The target is the ParE toxin of the Mesorhizobium parDE type II toxin-antitoxin system.

Target sequence: MSRRVRFRPAARVDLRELYLYIADHASPAVAVAYVRRIRVACEKLEFMSRRGQPRDDLGYGIRTLPFEGRATIVYRIDDIGVQIARVFPAGRDYSSKDIPDET

Starting nanobody, numbered sequentially along its chain: QVQLQESGGGLVQPGGSLRLSCAASGRTSGIYAWSWFRQAPGKEREFVATAFLDVGETFYADSVQGRFTVSRDNAKNTVYLQMNSLKPEDTAVYYCAIYIQRSGGRNEQYWGQGTQVTVSS

Here is the predicted structure of the unmutated complex.
């Protein structure tokens, strides 16, 4: 079965920054495990894409899903699947300007 | 139960290139990530790169982004670090590490013994 979850470049940068932060403030092992769990949670959205909170104020089809109290996954459901738009650290303020329409 | 063997270190002039290898043997099923770290004399061990196998993502430290590339040979159960445009600041012992998820969900980490890279004129 073809996988329909994809990551925007900005989301990949977000994951890298989260990895570096955790590696520096806790340990590389904690960082690897945590980022892997986020990636797994994102992939599961292929099957349960509507589990996140709708956030149409942030853009068409946008949803947010908190992850383990440390991150918020921001994604869009569209005609071809699920697109991971951003992964923000918990407590960060963000707006539609932080989540552009492009892939 | 898992052994990691780094190789490919050595002495090279600034601007040169080296390719490091890390081969894993033993109970290697369940590897989900490979990392490279380095430690210069008198400094803490620092992150260089991590490749996530199950999700196809590779992260690099800012200091090596664009100069270093991670690649894999699955048939040989080996990961590589291609190091280009080397600088004296890259001088360090380079370590590889792997991350394995076992049946039952337990995560394990294994380290290699390191290979010396020296960038000097």
């Amino acid at each position: 079965m073809s996988r329909r979850v994809r990551f925007r470049p900005a989301a990949r940068v977000d994951l890298r920054e989260l990895y570096l932060y955790i590696a520096d403030h806790a340990s590389p092992a904690v960082a690897v495990a945590y980022v892997r769990r986020i990636r797994v949670a994102c992939e599961k959205l292929e099957f349960m894409s509507r589990r996140g909170q709708p956030r149409d104020d942030l853009g068409y089809g946008i949803r947010t899903l908190p992850f383990e109290g440390r991150a918020t996954i921001v994604y869009r459901i569209d005609d071809i699947g699920v697109q991971i738009a951003r992964v923000f650290p918990a407590g960060r303020d963000y707006s539609s300007k932080d989540i552009p329409d492009e892939t | 139960q898992v052994q990691l063997q780094e190789s490919g270190g050595g002495l090279v002039q600034p601007g040169g290139s080296l390719r490091l290898s890390c081969a894993a043997s033993g109970r290697t099923s369940g590897i989900y990530a490979w990392s490279w770290f380095r430690q210069a004399p008198g400094k803490e061990r620092e992150f260089v790169a991590t490749a996530f196998l199950d999700v196809g993502e590779t992260f690099y430290a800012d200091s090596v982004q664009g100069r270093f590339t991670v690649s894999r040979d699955n048939a040989k159960n080996t990961v590589y670090l291609q190091m280009n445009s080397l600088k004296p600041e890259d001088t360090a012992v380079y370590y590889c590490a792997i991350y394995i998820q076992r049946s039952g969900g337990r995560n394990e980490q294994y380290w290699g013994q390191g290979t010396q890279v020296t960038v000097s004129s």

All structures and binding effects described here are computed predictions, not measurements.

## Candidate 1: F52Q

Is it true that the swap F52Q would leave the nanobody's binding unaffected?

Prediction: No, binding would drop. The binder's Phe52, in the CDR2 loop, rests against target Val32 and Val35. With glutamine there is no reliable bound model, perhaps because a polar amide covers two valines poorly. The starting design remains the parent, the best design so far and the base for new swaps.

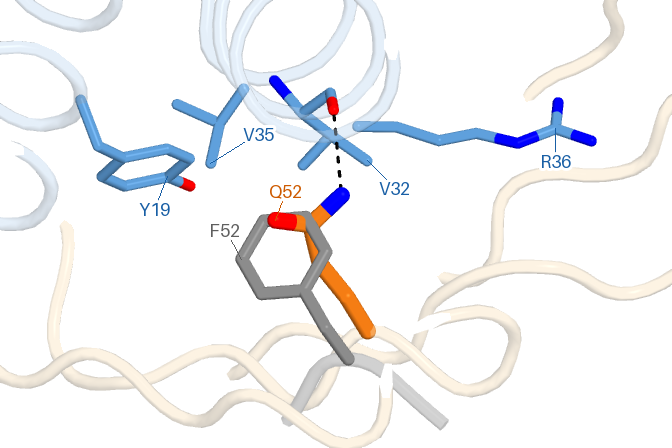
F52Q near target Val32 and Val35, with the old side chain gray, the new one orange and target residues blue. Dashes in these pictures mark polar contacts in a single prediction; the discussion ignores those that don't recur across predictions.

## Candidate 2: D54S+Q101K

Does D54S+Q101K reduce the binder's affinity for the target?

Prediction: Yes, affinity seems to decrease. Binder Asp54 has no stable contact in this parent, while Gln101 in CDR3 hydrogen-bonds to target Arg36. Lysine could repel that arginine, but the new complex is uncertain and neither swap is tested alone.

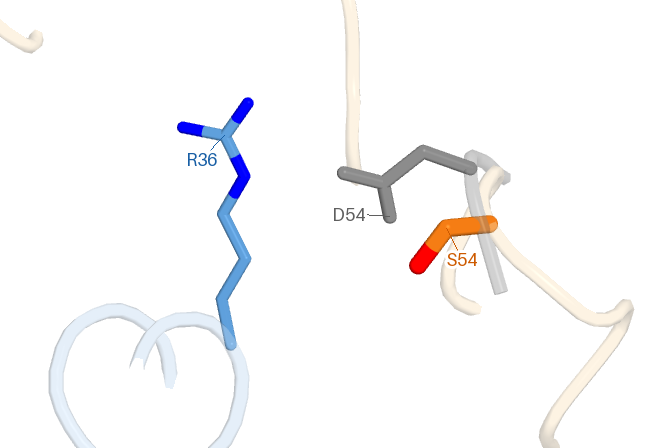
D54S beside target Arg36, laid onto the parent's pose.

## Candidate 3: T50V

Does T50V make this binder stickier to the target?

Prediction: Yes, it is modelled as stickier. Thr50 in CDR2 both touches and hydrogen-bonds to target Tyr19. Valine, similar in shape, gives up the bond but keeps the packing, suggesting that a nonpolar neighbour suits this ring. Elsewhere, binder Glu57 gains contact with target Arg39, and binder Gln109 with target Ala29. T50V is carried forward.

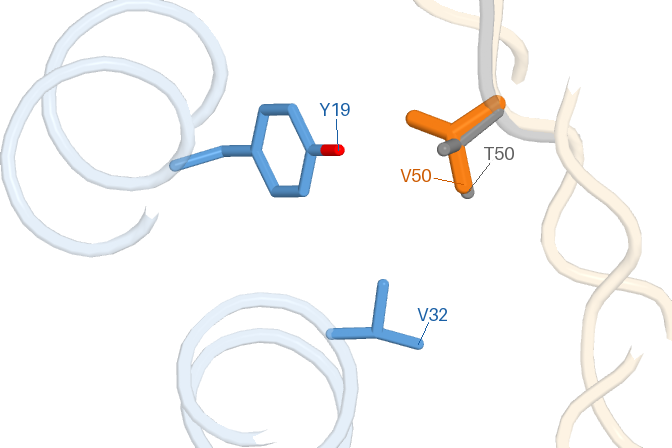
T50V with target Tyr19 and Val32.

## Candidate 4: F59W

Which label fits F59W: beneficial, detrimental, or neutral?

Prediction: Strongly detrimental. The binder's Phe59, in CDR2, lies along a target helix, against Leu15, Arg16 and Tyr19. Tryptophan is also aromatic, yet the candidate cannot be placed with confidence. Its larger ring may not fit the available space.

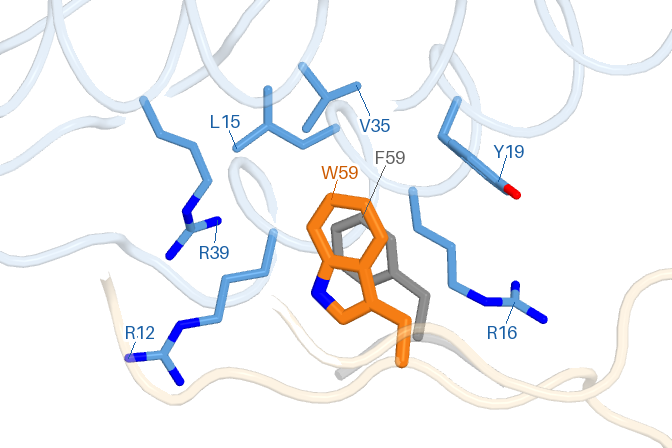
F59W among target Leu15, Arg16 and Tyr19.

## Candidate 5: Y32Q+F52Y

How does Y32Q+F52Y alter the interaction between binder and target?

Prediction: The interaction is greatly diminished. Binder Tyr32, in CDR1, and Phe52 both lean on target Val32 and Arg36, with Phe52 also reaching target Val35. The swaps remove one ring and add a hydroxyl to the other. Either could disturb this packing, and no dependable structure emerges to tell them apart.

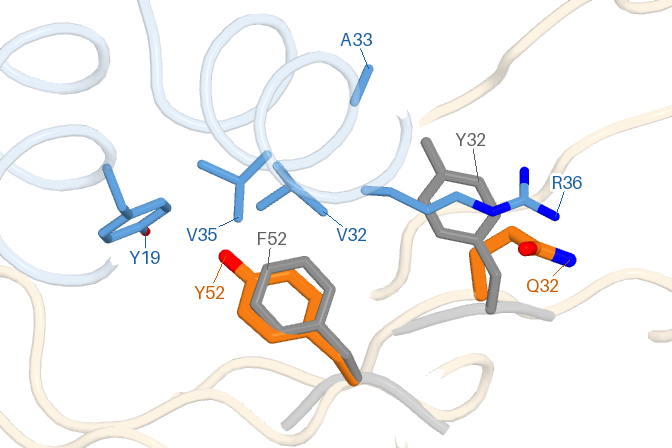
Y32Q+F52Y laid onto the parent's pose, near target Val32, Val35 and Arg36.

## Candidate 6: D54N+E57F

Would D54N+E57F leave binding to the target unaffected?

Prediction: No, binding would drop sharply. In this parent, binder Asp54 forms a salt bridge with target Arg36, while binder Glu57 forms one with target Arg39 and touches Arg12. The new contacts are unresolved, but removing two negative charges from CDR2 plausibly weakens its attraction to this arginine-rich surface.

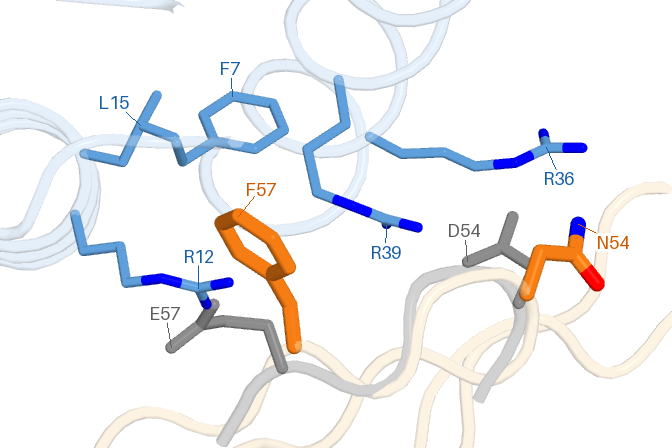
D54N+E57F with target Arg12, Arg36 and Arg39.

## Candidate 7: A33V

Does A33V reduce the binder's affinity for the target?

Prediction: Yes, affinity seems to decrease greatly. The binder's Ala33, in CDR1, only grazes target Val32, and the valine version has no trustworthy bound arrangement. So faint a contact does not explain the loss, though a branched side chain might crowd its neighbours.

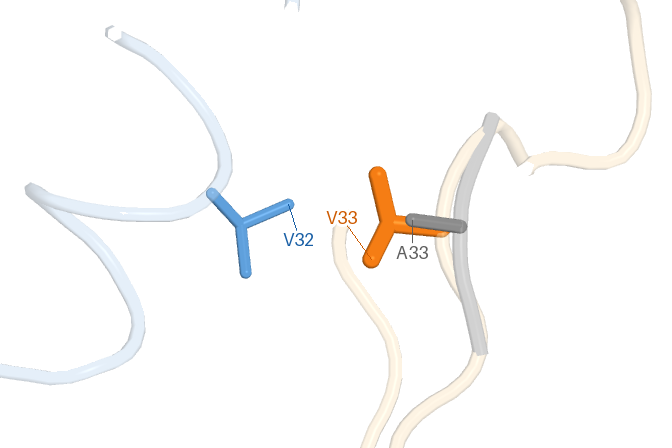
A33V beside target Val32, overlaid on the parent's pose.

## Candidate 8: Y99F

Does Y99F make this binder stickier?

Prediction: No, it is expected to be far less sticky. Tyr99 in CDR3 sits against target Ala29 and Val32. Phenylalanine lacks only the hydroxyl, yet no convincing complex results. The hydroxyl therefore seems to matter, although the parent's contacts with the target do not show why.

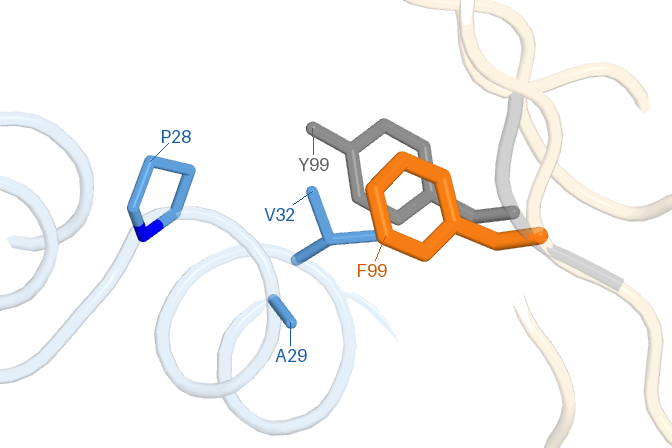
Y99F with target Pro28, Ala29 and Val32.

## Candidate 9: Y32L+Y99R

Is Y32L+Y99R beneficial, detrimental, or neutral?

Prediction: Detrimental, by a wide margin. Both binder tyrosines touch target Val32, and without them the binding position is uncertain. Leucine offers no flat ring, and arginine brings a charge to the nonpolar patch at target Ala29 and Val32. Either or both could be responsible.

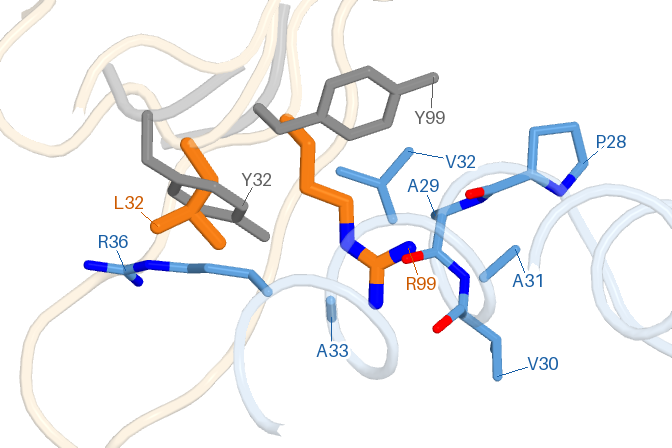
Y32L+Y99R on the parent's pose, near target Ala29, Val32 and Arg36.

## Candidate 10: F59S

How does F59S alter the interaction with the target?

Prediction: The interaction is much diminished. Serine is probably too small and polar to replace phenylalanine against target Leu15, Arg16 and Tyr19, though its own contacts cannot be established. Since tryptophan also fares badly, binder position 59 appears to need a close match in shape.

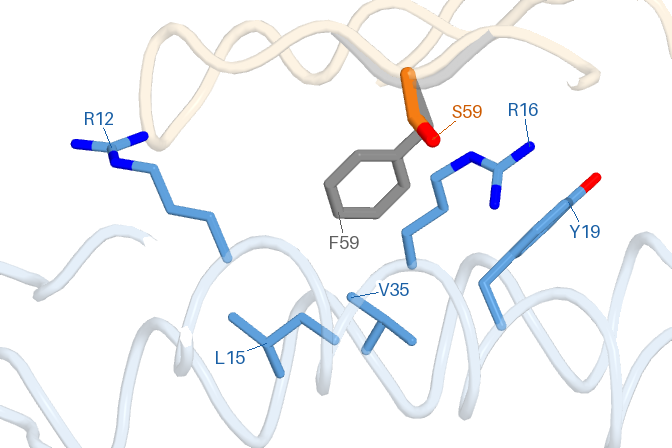
F59S on the parent's pose, facing target Leu15, Arg16 and Tyr19.

## Candidate 11: Y32G

Is it true that Y32G would leave binding unaffected?

Prediction: No, binding would fall steeply. Glycine removes the binder side chain that meets target Val32 and Arg36, and it may loosen CDR1 too. No clear binding mode remains. Because this swap comes alone, it points to binder Tyr32 more directly than the earlier pairs do.

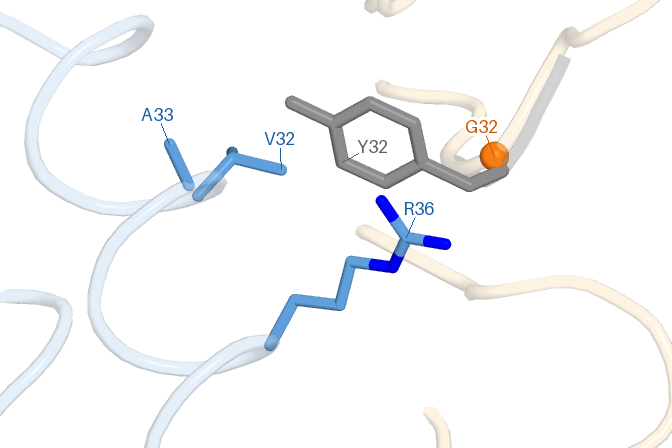
Y32G laid onto the parent's pose, with target Val32, Ala33 and Arg36.

## Candidate 12: D54W+E57F

Does D54W+E57F reduce the binder's affinity?

Prediction: Yes, affinity seems to decrease steeply. Aromatic rings replace the binder acids that pair with target Arg36 and Arg39, and the complex is no longer well defined. Rings can stack on arginine, but here they apparently cannot make up for the lost charge. Candidate 6 removes the same acids and shares E57F, so the individual effects remain unknown.

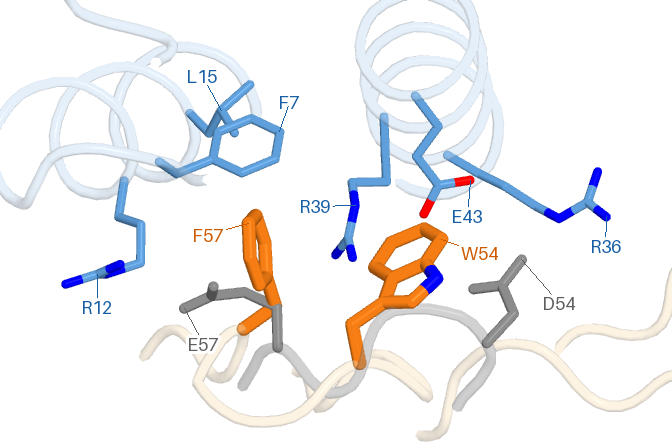
D54W+E57F near target Arg12, Arg36 and Arg39.

## Candidate 13: Y32M+D54F

Does Y32M+D54F make the binder stickier to the target?

Prediction: No, it is computed to be much less sticky. Target Arg36 loses two binder partners, the ring of Tyr32 and the charge of Asp54. Either loss could matter, and the new model is too uncertain to show what replaces them. The parent still carries only T50V.

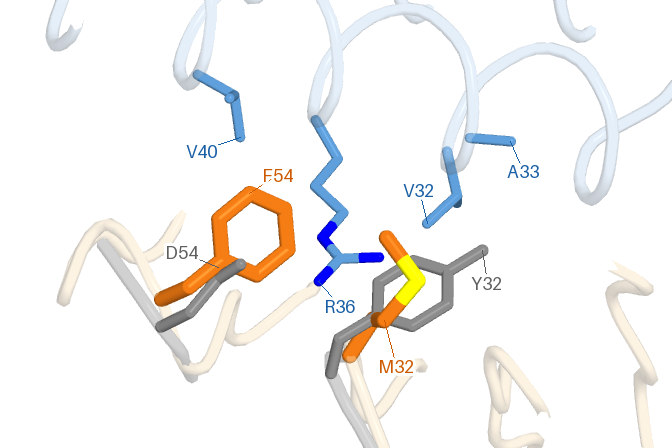
Y32M+D54F overlaid on the parent's pose, near target Val32 and Arg36.

## Candidate 14: V55W+N107D

Which label fits V55W+N107D: beneficial, detrimental, or neutral?

Prediction: Beneficial. Trp55 in CDR2 lies against target Arg39, as valine does in the parent. Asp107 in CDR3, like the asparagine it replaces, just brushes target Ala33. Meanwhile, binder Phe52 loses contact with target Arg36, and binder Glu57 loses its packing and salt bridge with target Arg39.

These contacts do not account for the gain. A broad ring against arginine may help, as may extra negative charge near a positive surface. Both swaps join the parent.

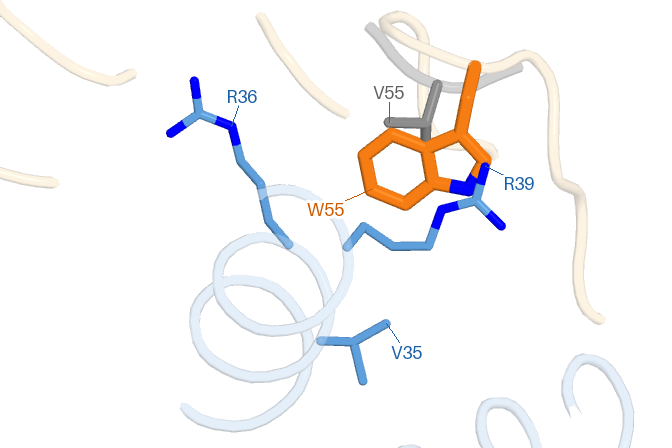
V55W with target Val35, Arg36 and Arg39.

## Candidate 15: F59M+Y99P

What does F59M+Y99P do to the interaction?

Prediction: The interaction is diminished. Binder Met59 keeps target Leu15 and Arg16 but loses Tyr19, while binder Pro99 keeps target Val32 but loses Ala29. The hydrogen bond from binder Gln101 to target Arg36 also disappears, possibly because proline reshapes CDR3. Both replacements seem to cover less than the aromatic rings, and neither is kept.

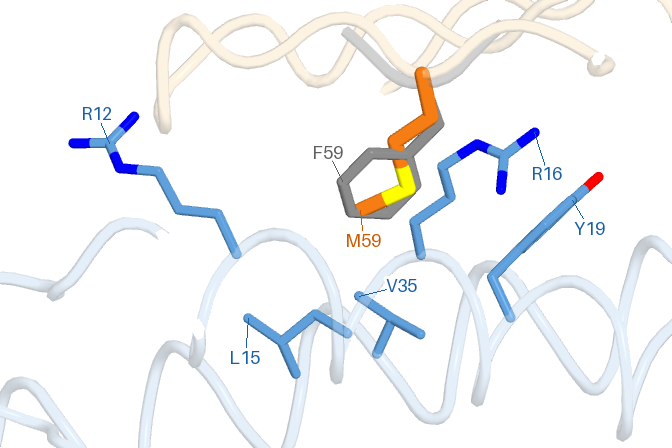
F59M near target Leu15, Arg16 and Tyr19.

## Candidate 16: Y99M+D107I

Would Y99M+D107I leave binding unaffected?

Prediction: No, binding would drop. Binder Met99 still meets target Ala29 and Val32, while binder Ile107 loses the faint contact with target Ala33. Binder Trp55 even gains contact with target Phe7, so packing alone gives little explanation. The cost may lie in losing tyrosine's ring and hydroxyl, aspartate's charge, or both.

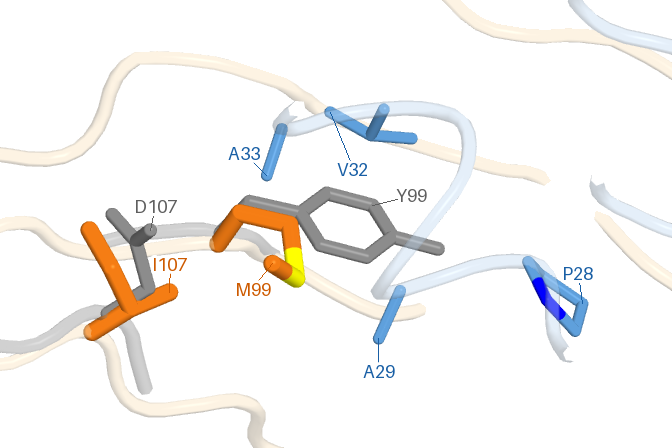
Y99M+D107I with target Ala29, Val32 and Ala33.

## Candidate 17: Q109R

Does Q109R reduce the binder's affinity for the target?

Prediction: Yes, affinity seems to decrease. Glutamine and arginine at this CDR3 position both only skim target Ala29, so the contacts offer no reason. Added positive charge may be unwelcome near the target's arginines. The parent keeps Gln109.

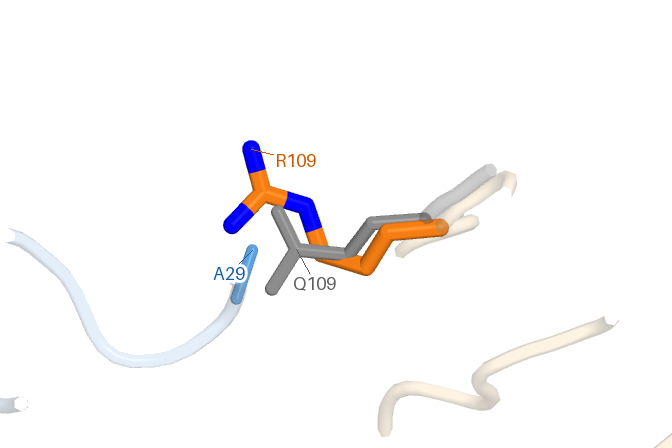
Q109R beside target Ala29.

## Candidate 18: G56D+E57M

Does G56D+E57M make this binder stickier?

Prediction: Yes, it is expected to be stickier. In the parent's CDR2, Gly56 has no lasting contact and Glu57 forms a salt bridge with target Arg12. Now Asp56 takes over that bridge and adds a backbone hydrogen bond to the same arginine, while Met57 nestles against target Phe7, Arg12 and Leu15. Binder Leu53 also gains a backbone hydrogen bond to target Arg39, and binder Trp55 reaches target Phe7.

Moving the acid along by one residue seems to free position 57 for nonpolar packing without sacrificing charge, unlike the pairs containing E57F. Neither swap can be credited alone, and both are kept.

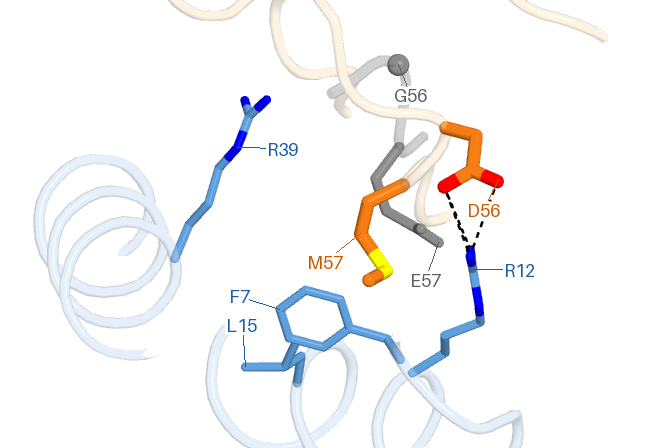
G56D+E57M with target Phe7, Arg12, Leu15 and Arg39.

## The resulting design

The best design is candidate 18, which carries T50V+V55W+G56D+E57M+N107D. It is predicted to bind far better than the starting nanobody, with a confidently modelled interface.

Final sequence: QVQLQESGGGLVQPGGSLRLSCAASGRTSGIYAWSWFRQAPGKEREFVAVAFLDWDMTFYADSVQGRFTVSRDNAKNTVYLQMNSLKPEDTAVYYCAIYIQRSGGRDEQYWGQGTQVTVSS

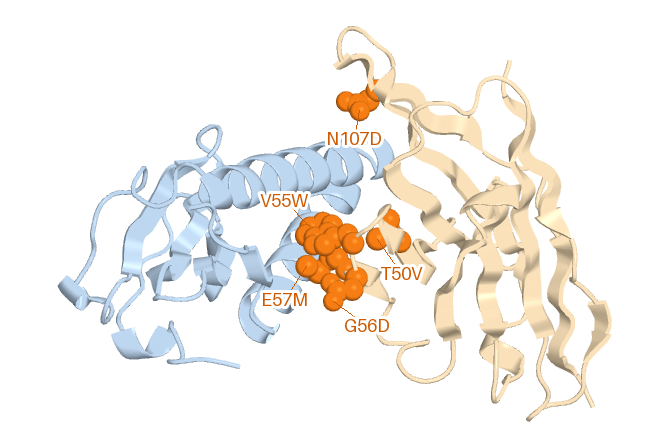
The whole final complex, with the target pale blue, the binder pale orange and side chains that differ from the start as orange spheres.

## What this target wants

The predictions favor keeping the binder's aromatic residues against the target's helices: Phe59 on target Leu15, Arg16 and Tyr19, and the binder's Tyr32, Phe52 and Tyr99 around target Val32. Each has a single swap that lowers predicted binding. They also favor a small nonpolar valine at binder position 50 and, on the evidence of paired swaps, larger hydrophobic side chains at 55 and 57 near target Phe7.

Around this core, the target's arginines are best met by acids and hydrogen-bond partners. In the final model, binder Asp56, Asp62 and Asp107 pair with target Arg12, Arg16 and Arg36, respectively. Binder Gln101 also bonds to target Arg36, and binder Leu53 and Asp54 make backbone hydrogen bonds to target Arg39. The framework contacts from Phe37, Phe47, Tyr60 and Asp62 remain untested.

The predictions argue against stripping negative charge from CDR2, adding positive charge to CDR3, enlarging binder Ala33, or exchanging the core aromatic residues, even for close relatives.